Design review of an antibody Fv against glutathione S-transferase

A loop proline, surrounded by aromatic side chains from both antibody chains, marked this site on a glutathione S-transferase from Pseudomonadota. All structures and binding effects described here came from computation, not experiment.

Target sequence: MLKIWGRANSSNVKKALWAAEELSIPYENIPAGGAHGIVDSPEYRAINPNSRVPAIEDDGFALWESNTIVRYLAAKYGKSTLHIEDATKRASAEKWMDWTTSSIAGPFRDVFWNTVRLAPDQQDHAAKAKGLEACGEMFAIADAALAAEPYLSGSDFGVGDIPLGCFAYAWFEMPIKRPDHPHLLAWYERLKARPAYQKAVMTPLT

Starting design: VH: QVQLQESGPGLVKPSQTLSLTCTVSAYDITVSYHWNWIRQHPGKGLEWIGYISSVGTTYYNPSLKSRVTISRDTSKNQFSLKLSSVTAADTAVYYCARMDFVKDDESWGQGTTLTVSS VL: DIQMTQSPSSLSASVGDRVTITCRASQNIYNDVAWYQQKPGKVPKPLIYSDNKLYSGVPSRFSGSGSGTDFTLTISSLQPEDVATYFCHQEFVFPFTFGAGTKLELK

Backbone model:
Amino acid sequence: MLKIWGRANSSNVKKALWAAEELSIPYENIPAGGAHGIVDSPEYRAINPNSRVPAIEDDGFALWESNTIVRYLAAKYGKSTLHIEDATKRASAEKWMDWTTSSIAGPFRDVFWNTVRLAPDQQDHAAKAKGLEACGEMFAIADAALAAEPYLSGSDFGVGDIPLGCFAYAWFEMPIKRPDHPHLLAWYERLKARPAYQKAVMTPLT
Amino acid sequence: QVQLQESGPGLVKPSQTLSLTCTVSAYDITVSYHWNWIRQHPGKGLEWIGYISSVGTTYYNPSLKSRVTISRDTSKNQFSLKLSSVTAADTAVYYCARMDFVKDDESWGQGTTLTVSS
Amino acid sequence: DIQMTQSPSSLSASVGDRVTITCRASQNIYNDVAWYQQKPGKVPKPLIYSDNKLYSGVPSRFSGSGSGTDFTLTISSLQPEDVATYFCHQEFVFPFTFGAGTKLELK
Repeated sequence: MLKIWGRANSSNVKKALWAAEELSIPYENIPAGGAHGIVDSPEYRAINPNSRVPAIEDDGFALWESNTIVRYLAAKYGKSTLHIEDATKRASAEKWMDWTTSSIAGPFRDVFWNTVRLAPDQQDHAAKAKGLEACGEMFAIADAALAAEPYLSGSDFGVGDIPLGCFAYAWFEMPIKRPDHPHLLAWYERLKARPAYQKAVMTPLT
Repeated sequence: QVQLQESGPGLVKPSQTLSLTCTVSAYDITVSYHWNWIRQHPGKGLEWIGYISSVGTTYYNPSLKSRVTISRDTSKNQFSLKLSSVTAADTAVYYCARMDFVKDDESWGQGTTLTVSS
Repeated sequence: DIQMTQSPSSLSASVGDRVTITCRASQNIYNDVAWYQQKPGKVPKPLIYSDNKLYSGVPSRFSGSGSGTDFTLTISSLQPEDVATYFCHQEFVFPFTFGAGTKLELK
């Protein structure tokens, strides 16, 4: 039985949940982090010493790092869906996973916290403005790639689409003024049609 | 060529709940966009009330949040506004609108006047 | 909430005049201002987004300028069909808010 620790409103947890749903893996989601706590307990730190979510356990195998979890699940369970067998095509898809973590996650947090998560009187609007500009520039890179291919993974949906797809829901559904990224929007519309995306990613923004 | 049409009672008594419906044609409200309610007070500017997204997420103007509910009936391609405990200050023309925040692609209904009077 | 203070509340001008309408935000909204035109008996129609970018089909006599807190809508040469009420709208801080409007009439 696959166990996935993490609060469902975490973008990083959503990566693992979405991958598991795409692969039709039976799993138990155990709430952890934020208000749910438990990440500082000795029991949890034996699974993930960073005291962060997500973490998984798959028949006694413990793993952390959300992008690594997605790749692990795809390689083990995703023969004809998420996993990309050709090394060149797989690398071209997987660069988007690492790029999302290095280039999107930080600026996006500044936008999301200062729009949705923080109370209005706690919001840092200068940080939001910088985050919007940075996200707009980074999303333009993805938009250009999606002009040539329907997915970040290429002609078919795959692992490369999972990390950015978890941010795309909030990006398009938040009350923010966004730059025009028509190919990114079309890609987001294709993701919205997926039952796994609907279940794992398209949850209330909190 | 999307079309939005407001419908509602025209007159509501103080302390009651106003209820308005926007019927949308030529576009499925579950596909994309934000589905907004905006009102215009007599001789004054516009006030954004809130929206429901294509996936059912709602956002409300904090000044109205305790009194407002926006919902949808996807089988009828409609979204609705309820505003409770109305007073004369809620007298306005109410518009529904499809907005994108990106493409600068907006479509507004014709508006419906709602008067709060005893 | 961001207050959008529009001035003047009304004005009269002649065909061919240069018309200027101003809007002041209560805090920095960068360039996230839009302008709307509402002709008598009609619904509001967008004119300008992101401070100075015209919507498709909007005549080039309309222009926007400003940044930060002070913004201006300009009609370089007033035409009879420009009789309307004009609203500014900030799109940076949720909830997005409108100015009270400027009613423009012909002399």

Binder residues carry HC or LC for the heavy or light chain, and all others belong to the target. Numbering is sequential along each chain shown.

The proline was Pro175, and its partners were HC Tyr51, HC Tyr59, LC Phe94 and LC Phe96. The HC also reached Tyr169, Glu173, Arg178, Asp180 and Lys192, while the LC met Lys177 and the helix from His125 to Leu132. Each trial was made on the template, meaning the best design so far.

1. LC glutamate 91 to leucine was paired with LC phenylalanine 92 to tryptophan in CDR-L3. The glutamate had formed a salt bridge with Lys177, and the phenylalanine had rested on His125, Lys128, Ala129 and Leu132. When it came to this pair, predicted binding got far worse. The leucine found no lasting partner, and the tryptophan missed His125. Lost charge pairing or a poorer ring fit could have been responsible.

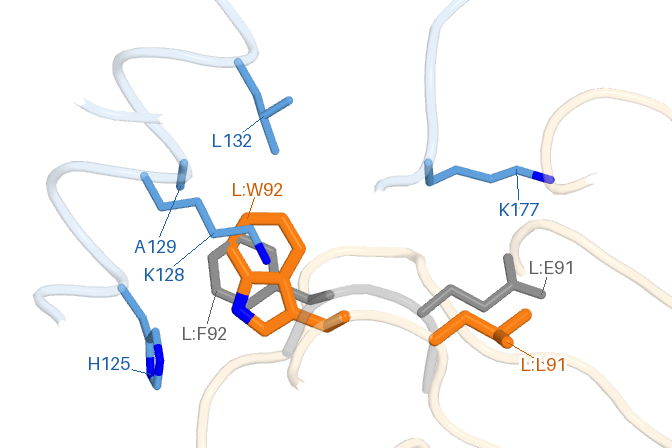
LC glutamate 91 to leucine and phenylalanine 92 to tryptophan, with old side chains gray, new ones orange, and target His125, Lys128, Ala129, Leu132 and Lys177 blue. Here and below, any dashes link polar atoms that lie close in one sampled model; the text follows the consensus of the predictions, so the two can differ.

2. HC valine 31 to tyrosine in CDR-H1 came with HC serine 53 to arginine in CDR-H2. The valine's backbone had hydrogen-bonded to Lys192, and the serine to Glu173. As far as modelled binding went, the edits were severely detrimental. The variant could not be placed reliably on the target. Crowding by either larger side chain was plausible, but no contacts confirmed it.

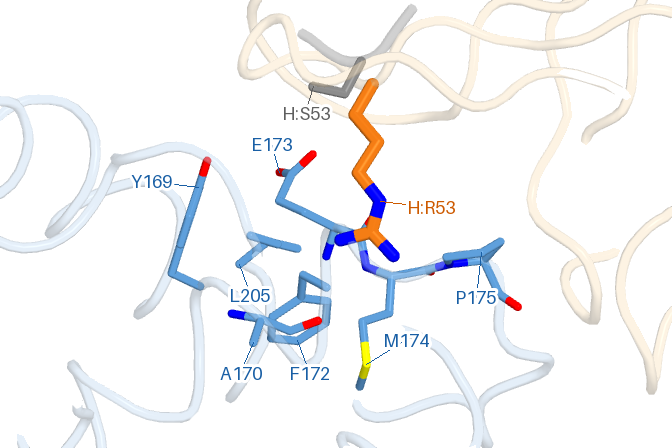
HC serine 53 to arginine, overlaid on the template's pose near target Tyr169, Glu173 and Pro175.

3. HC valine 102 to isoleucine lengthened a CDR-H3 side chain that had lain against Arg178 and Asp180. The predicted interaction kept about the strength of the template, which stayed in place. Isoleucine touched only Asp180, so the extra carbon apparently offered little beside these charged residues.

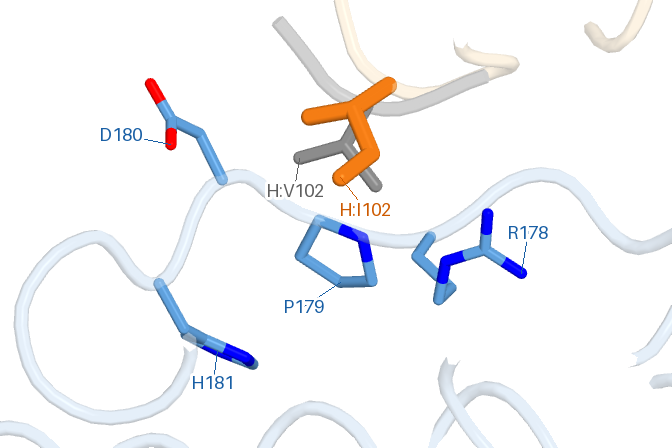
HC valine 102 to isoleucine beside target Arg178, Pro179 and Asp180.

4. HC valine 55 to glycine removed a CDR-H2 side chain that had contacted Tyr169, Glu173 and Met202. With this edit, computed binding got better, and the variant became the template. The glycine backbone and HC Ser54 both gained hydrogen bonds to Glu173, and HC Thr30 made a backbone hydrogen bond to Lys192. Removing a branched, nonpolar group probably let polar groups settle around the carboxylate.

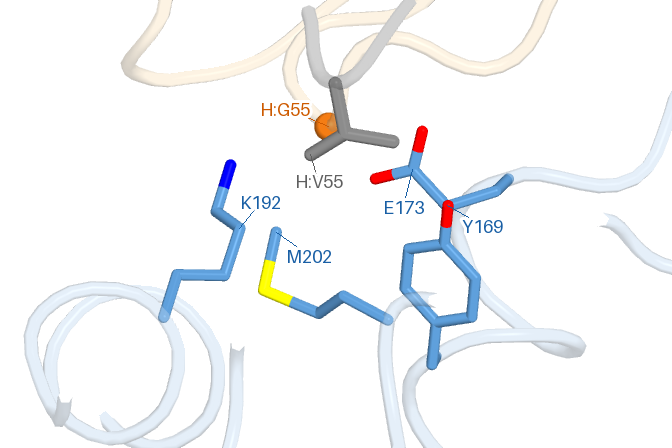
HC valine 55 to glycine with target Tyr169, Glu173, Lys192 and Met202.

5. LC phenylalanine 92 to tryptophan was tried alone, replacing a ring that lay on His125, Lys128 and Ala129 in this template. For predicted binding, the edit was detrimental. Tryptophan kept those contacts and added Leu132, but HC Asp100 lost its backbone hydrogen bond to Arg178. The larger ring may have shifted how the whole Fv sat.

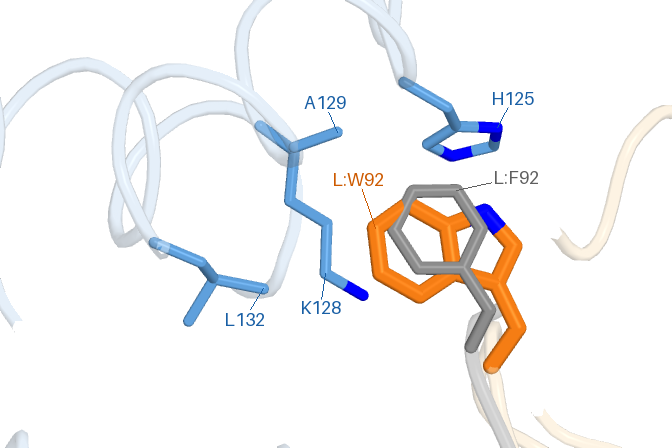
LC phenylalanine 92 to tryptophan against target His125, Lys128, Ala129 and Leu132.

6. HC valine 31 to serine put a small polar residue where the backbone had bonded to Lys192. The modelled interaction roughly matched the template's, and the edit was not kept. The bond persisted, as suited a contact made by the main chain.

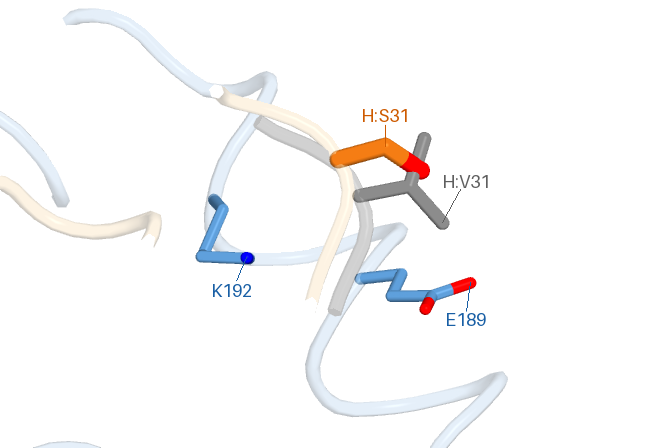
HC valine 31 to serine near target Glu189 and Lys192.

7. LC phenylalanine 94 to leucine replaced a CDR-L3 ring that had pressed against Pro175. Here, predicted binding got worse. Leucine still reached the proline, but the backbone bond from HC Asp100 to Arg178 disappeared. Aromatic faces stack well on proline, and an aliphatic side chain probably made a poorer substitute.

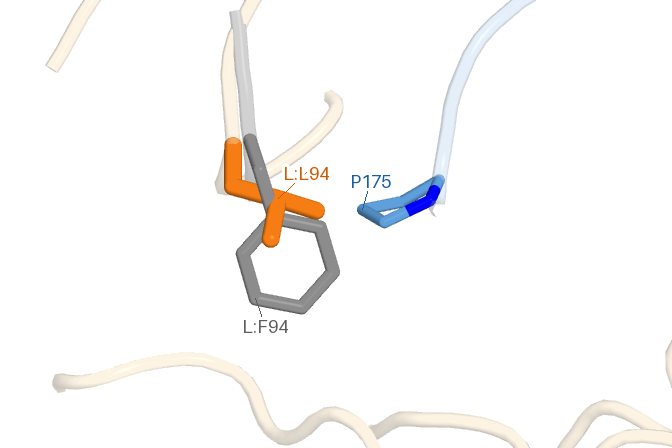
LC phenylalanine 94 to leucine beside target Pro175.

8. LC glutamate 91 to leucine and LC phenylalanine 92 to tryptophan were repeated on the template carrying HC Gly55. The old residues had engaged Lys177 and the His125 helix, respectively. In terms of computed binding, the pair was detrimental. Leucine made no stable contact, tryptophan stayed on the helix, and HC Asp100 lost its bond to Arg178. However, LC Asp32 formed a salt bridge with Lys177 and HC Phe101 reached Pro175 and Ile176, perhaps explaining a milder loss than in trial 1.

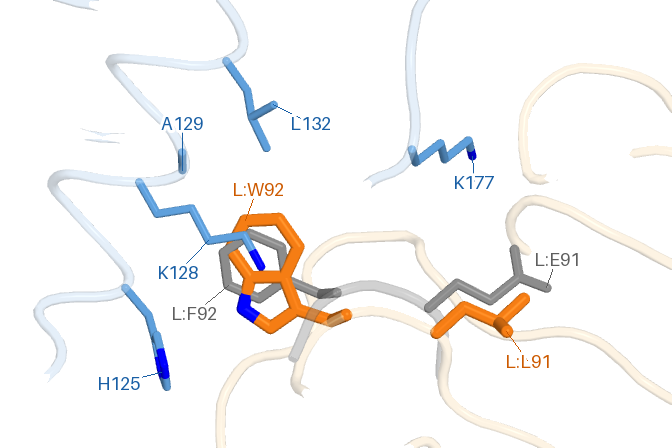
LC glutamate 91 to leucine and phenylalanine 92 to tryptophan with target His125, Lys128, Leu132 and Lys177.

9. LC serine 50 to valine altered a CDR-L2 residue that had only grazed Lys177. The variant was predicted to bind about as strongly as the template, which was retained. Valine had no consistent partner, suggesting a peripheral position, and a new contact between HC Tyr59 and Leu205 brought no evident benefit.

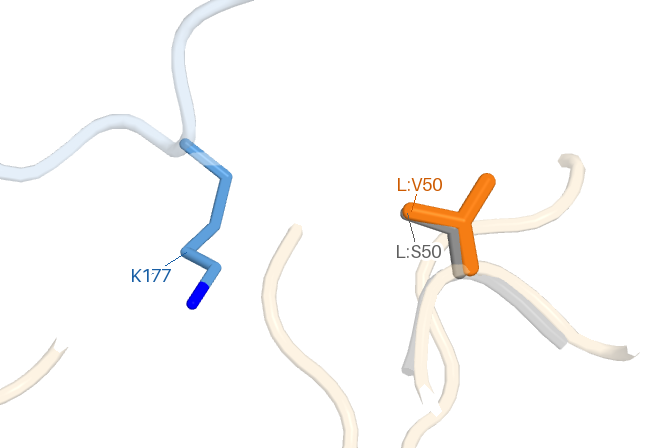
LC serine 50 to valine near target Lys177.

10. HC valine 31 to lysine placed a positive charge on the residue whose backbone had bonded to Lys192. When it came to this edit, predicted binding got better, and it was carried forward. Lysine kept that bond and lay against Glu189, while HC His34 gained a hydrogen bond to the Met174 backbone. Its reach and charge probably suited the glutamate better than valine or serine did, although no salt bridge appeared.

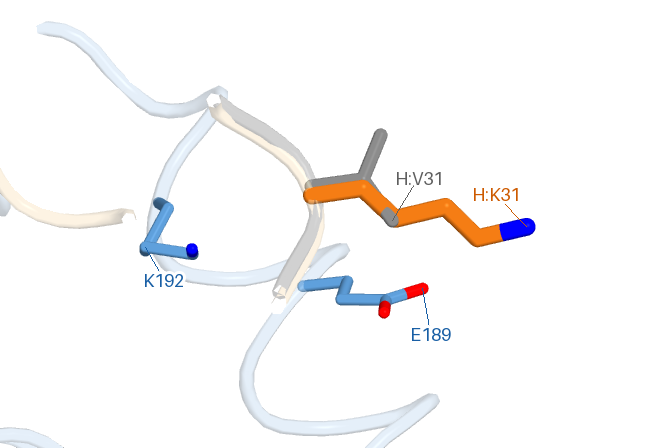
HC valine 31 to lysine near target Glu189 and Lys192.

11. HC serine 32 to histidine in CDR-H1 accompanied HC glycine 55 to histidine. The serine had touched Leu185, and the glycine backbone had bonded to Glu173. As far as modelled binding went, the combination was detrimental. HC His32 stayed on Leu185, while HC His55 traded Glu173 for a hydrogen bond to Lys192 and contact with Met202. HC Thr30 and HC Lys31 lost their bonds to Lys192, and the latter also left Glu189. HC His55 may have displaced CDR-H1, though neither edit was tested alone.

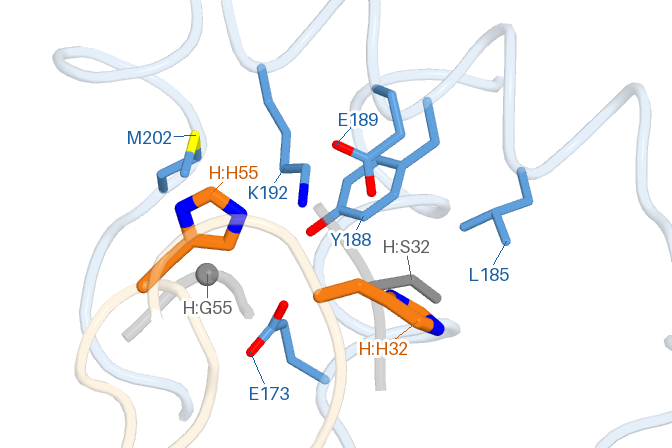
HC serine 32 and glycine 55, each to histidine, among target Glu173, Leu185, Lys192 and Met202.

12. HC glycine 55 to alanine was combined with LC serine 50 to valine. The glycine had bonded to Glu173, and the serine had brushed Lys177. The predicted interaction gained strength, and both edits entered the template. Alanine only skimmed Tyr169, Glu173 and Met202, and valine held no contact. HC Ser32 gained a hydrogen bond to Glu189, and HC His34 switched from the backbone of Met174 to that of Phe172. HC Thr30 lost its bond to Lys192, and LC Glu91 its salt bridge to Lys177. Given trial 9, a small repositioning by alanine seemed the likelier cause, but it was not isolated.

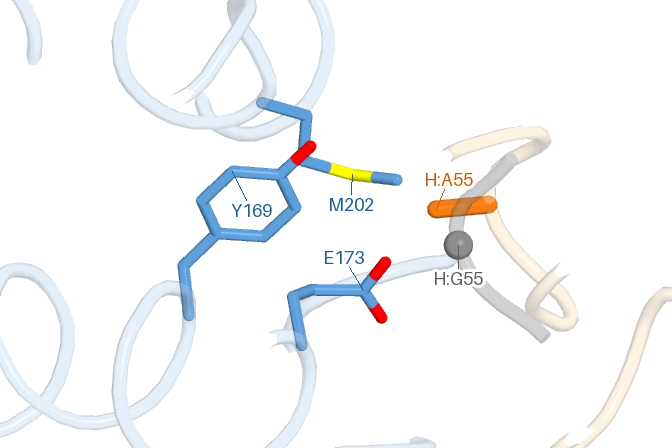
HC glycine 55 to alanine with target Tyr169, Glu173 and Met202.

13. HC lysine 103 to arginine changed a CDR-H3 residue that had hydrogen-bonded to the Arg178 backbone and held Asp180 through a salt bridge and a backbone bond. With this edit, computed binding got far worse. Arginine lay on Leu185 instead, and although HC Val102 met Arg178 and Asp180, HC Asp100 lost its salt bridge to Lys177 and HC Tyr51 its bond to Met174. Despite the conserved charge, the broad guanidinium group probably could not fit where the amine had.

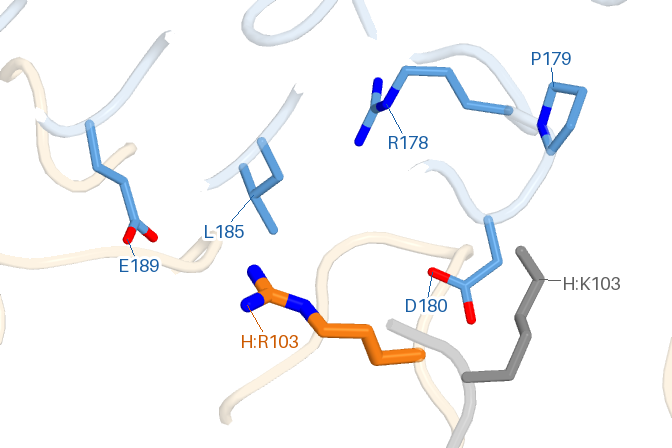
HC lysine 103 to arginine among target Arg178, Asp180 and Leu185.

14. HC histidine 34 to methionine in CDR-H1 came with HC serine 53 to histidine. The old histidine had bonded to the Phe172 backbone and leaned on Glu173, the serine's hydrogen-bond partner. For predicted binding, the edits were strongly detrimental. No dependable bound arrangement emerged, so lost hydrogen bonds and crowding near Glu173 remained conjectures.

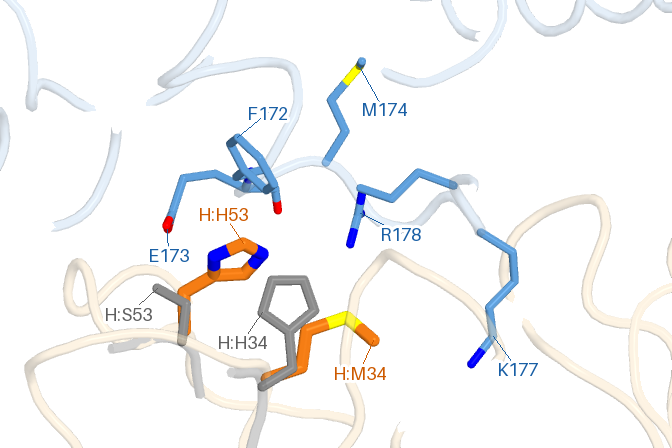
HC histidine 34 to methionine and serine 53 to histidine, overlaid on the template's pose near target Phe172, Glu173 and Met174.

15. LC phenylalanine 92 to tyrosine added a hydroxyl to the ring that had covered His125, Lys128, Ala129 and Leu132. The modelled interaction lost a great deal of strength against the template. The variant's placement was uncertain, leaving no contacts to explain the loss. Like tryptophan, tyrosine may have been too large for this spot.

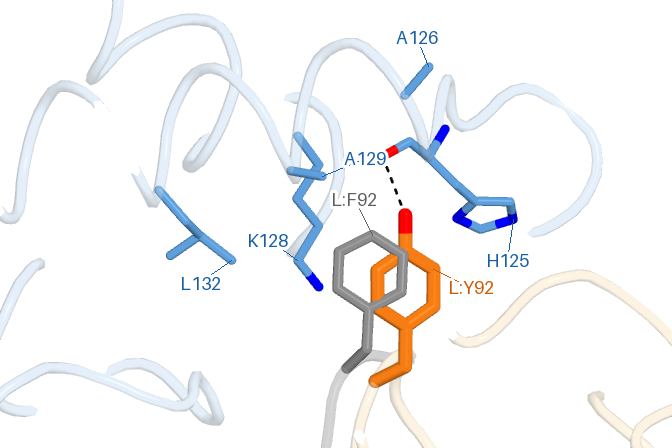
LC phenylalanine 92 to tyrosine with target His125, Lys128, Ala129 and Leu132.

The best design came from trial 12 and was predicted to bind far better than the start, with a confidently modelled interface. Its net edits were HC valine 31 to lysine, HC valine 55 to alanine and LC serine 50 to valine.

Final design: VH: QVQLQESGPGLVKPSQTLSLTCTVSAYDITKSYHWNWIRQHPGKGLEWIGYISSAGTTYYNPSLKSRVTISRDTSKNQFSLKLSSVTAADTAVYYCARMDFVKDDESWGQGTTLTVSS VL: DIQMTQSPSSLSASVGDRVTITCRASQNIYNDVAWYQQKPGKVPKPLIYVDNKLYSGVPSRFSGSGSGTDFTLTISSLQPEDVATYFCHQEFVFPFTFGAGTKLELK

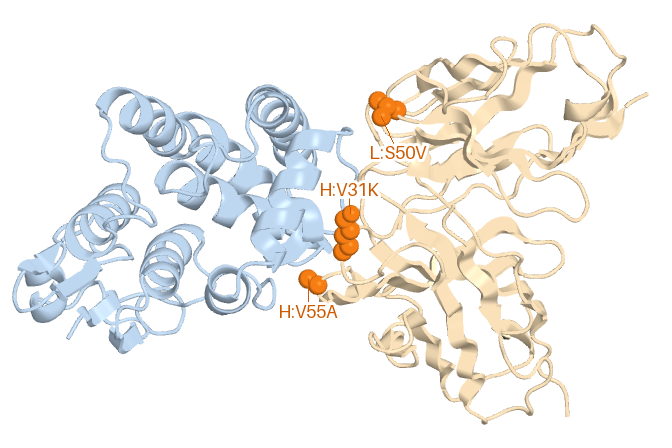
The final complex, with the target pale blue, the binder pale orange and side chains that differ from the start as orange spheres.

The predictions favored aromatic rings around Pro175, supplied by HC Tyr51, HC Tyr59, LC Phe94 and LC Phe96, and phenylalanine at LC 92 against the His125 helix. Around Glu173, they favored hydrogen-bonding groups such as HC His34, HC Ser53 and HC Thr57, with glycine or alanine at HC 55. Lysine suited HC 31 beside Glu189 and HC 103 beside Asp180, while HC Asp100 answered the charge of Lys177. HC 102 and LC 50 tolerated the modest edits tried.

The predictions argued against tryptophan or tyrosine at LC 92, leucine at LC 94 and arginine at HC 103, however conservative those edits looked. Bulky residues at HC 53, histidine at HC 55 and leucine at LC 91 also warranted caution, although each appeared only in paired edits.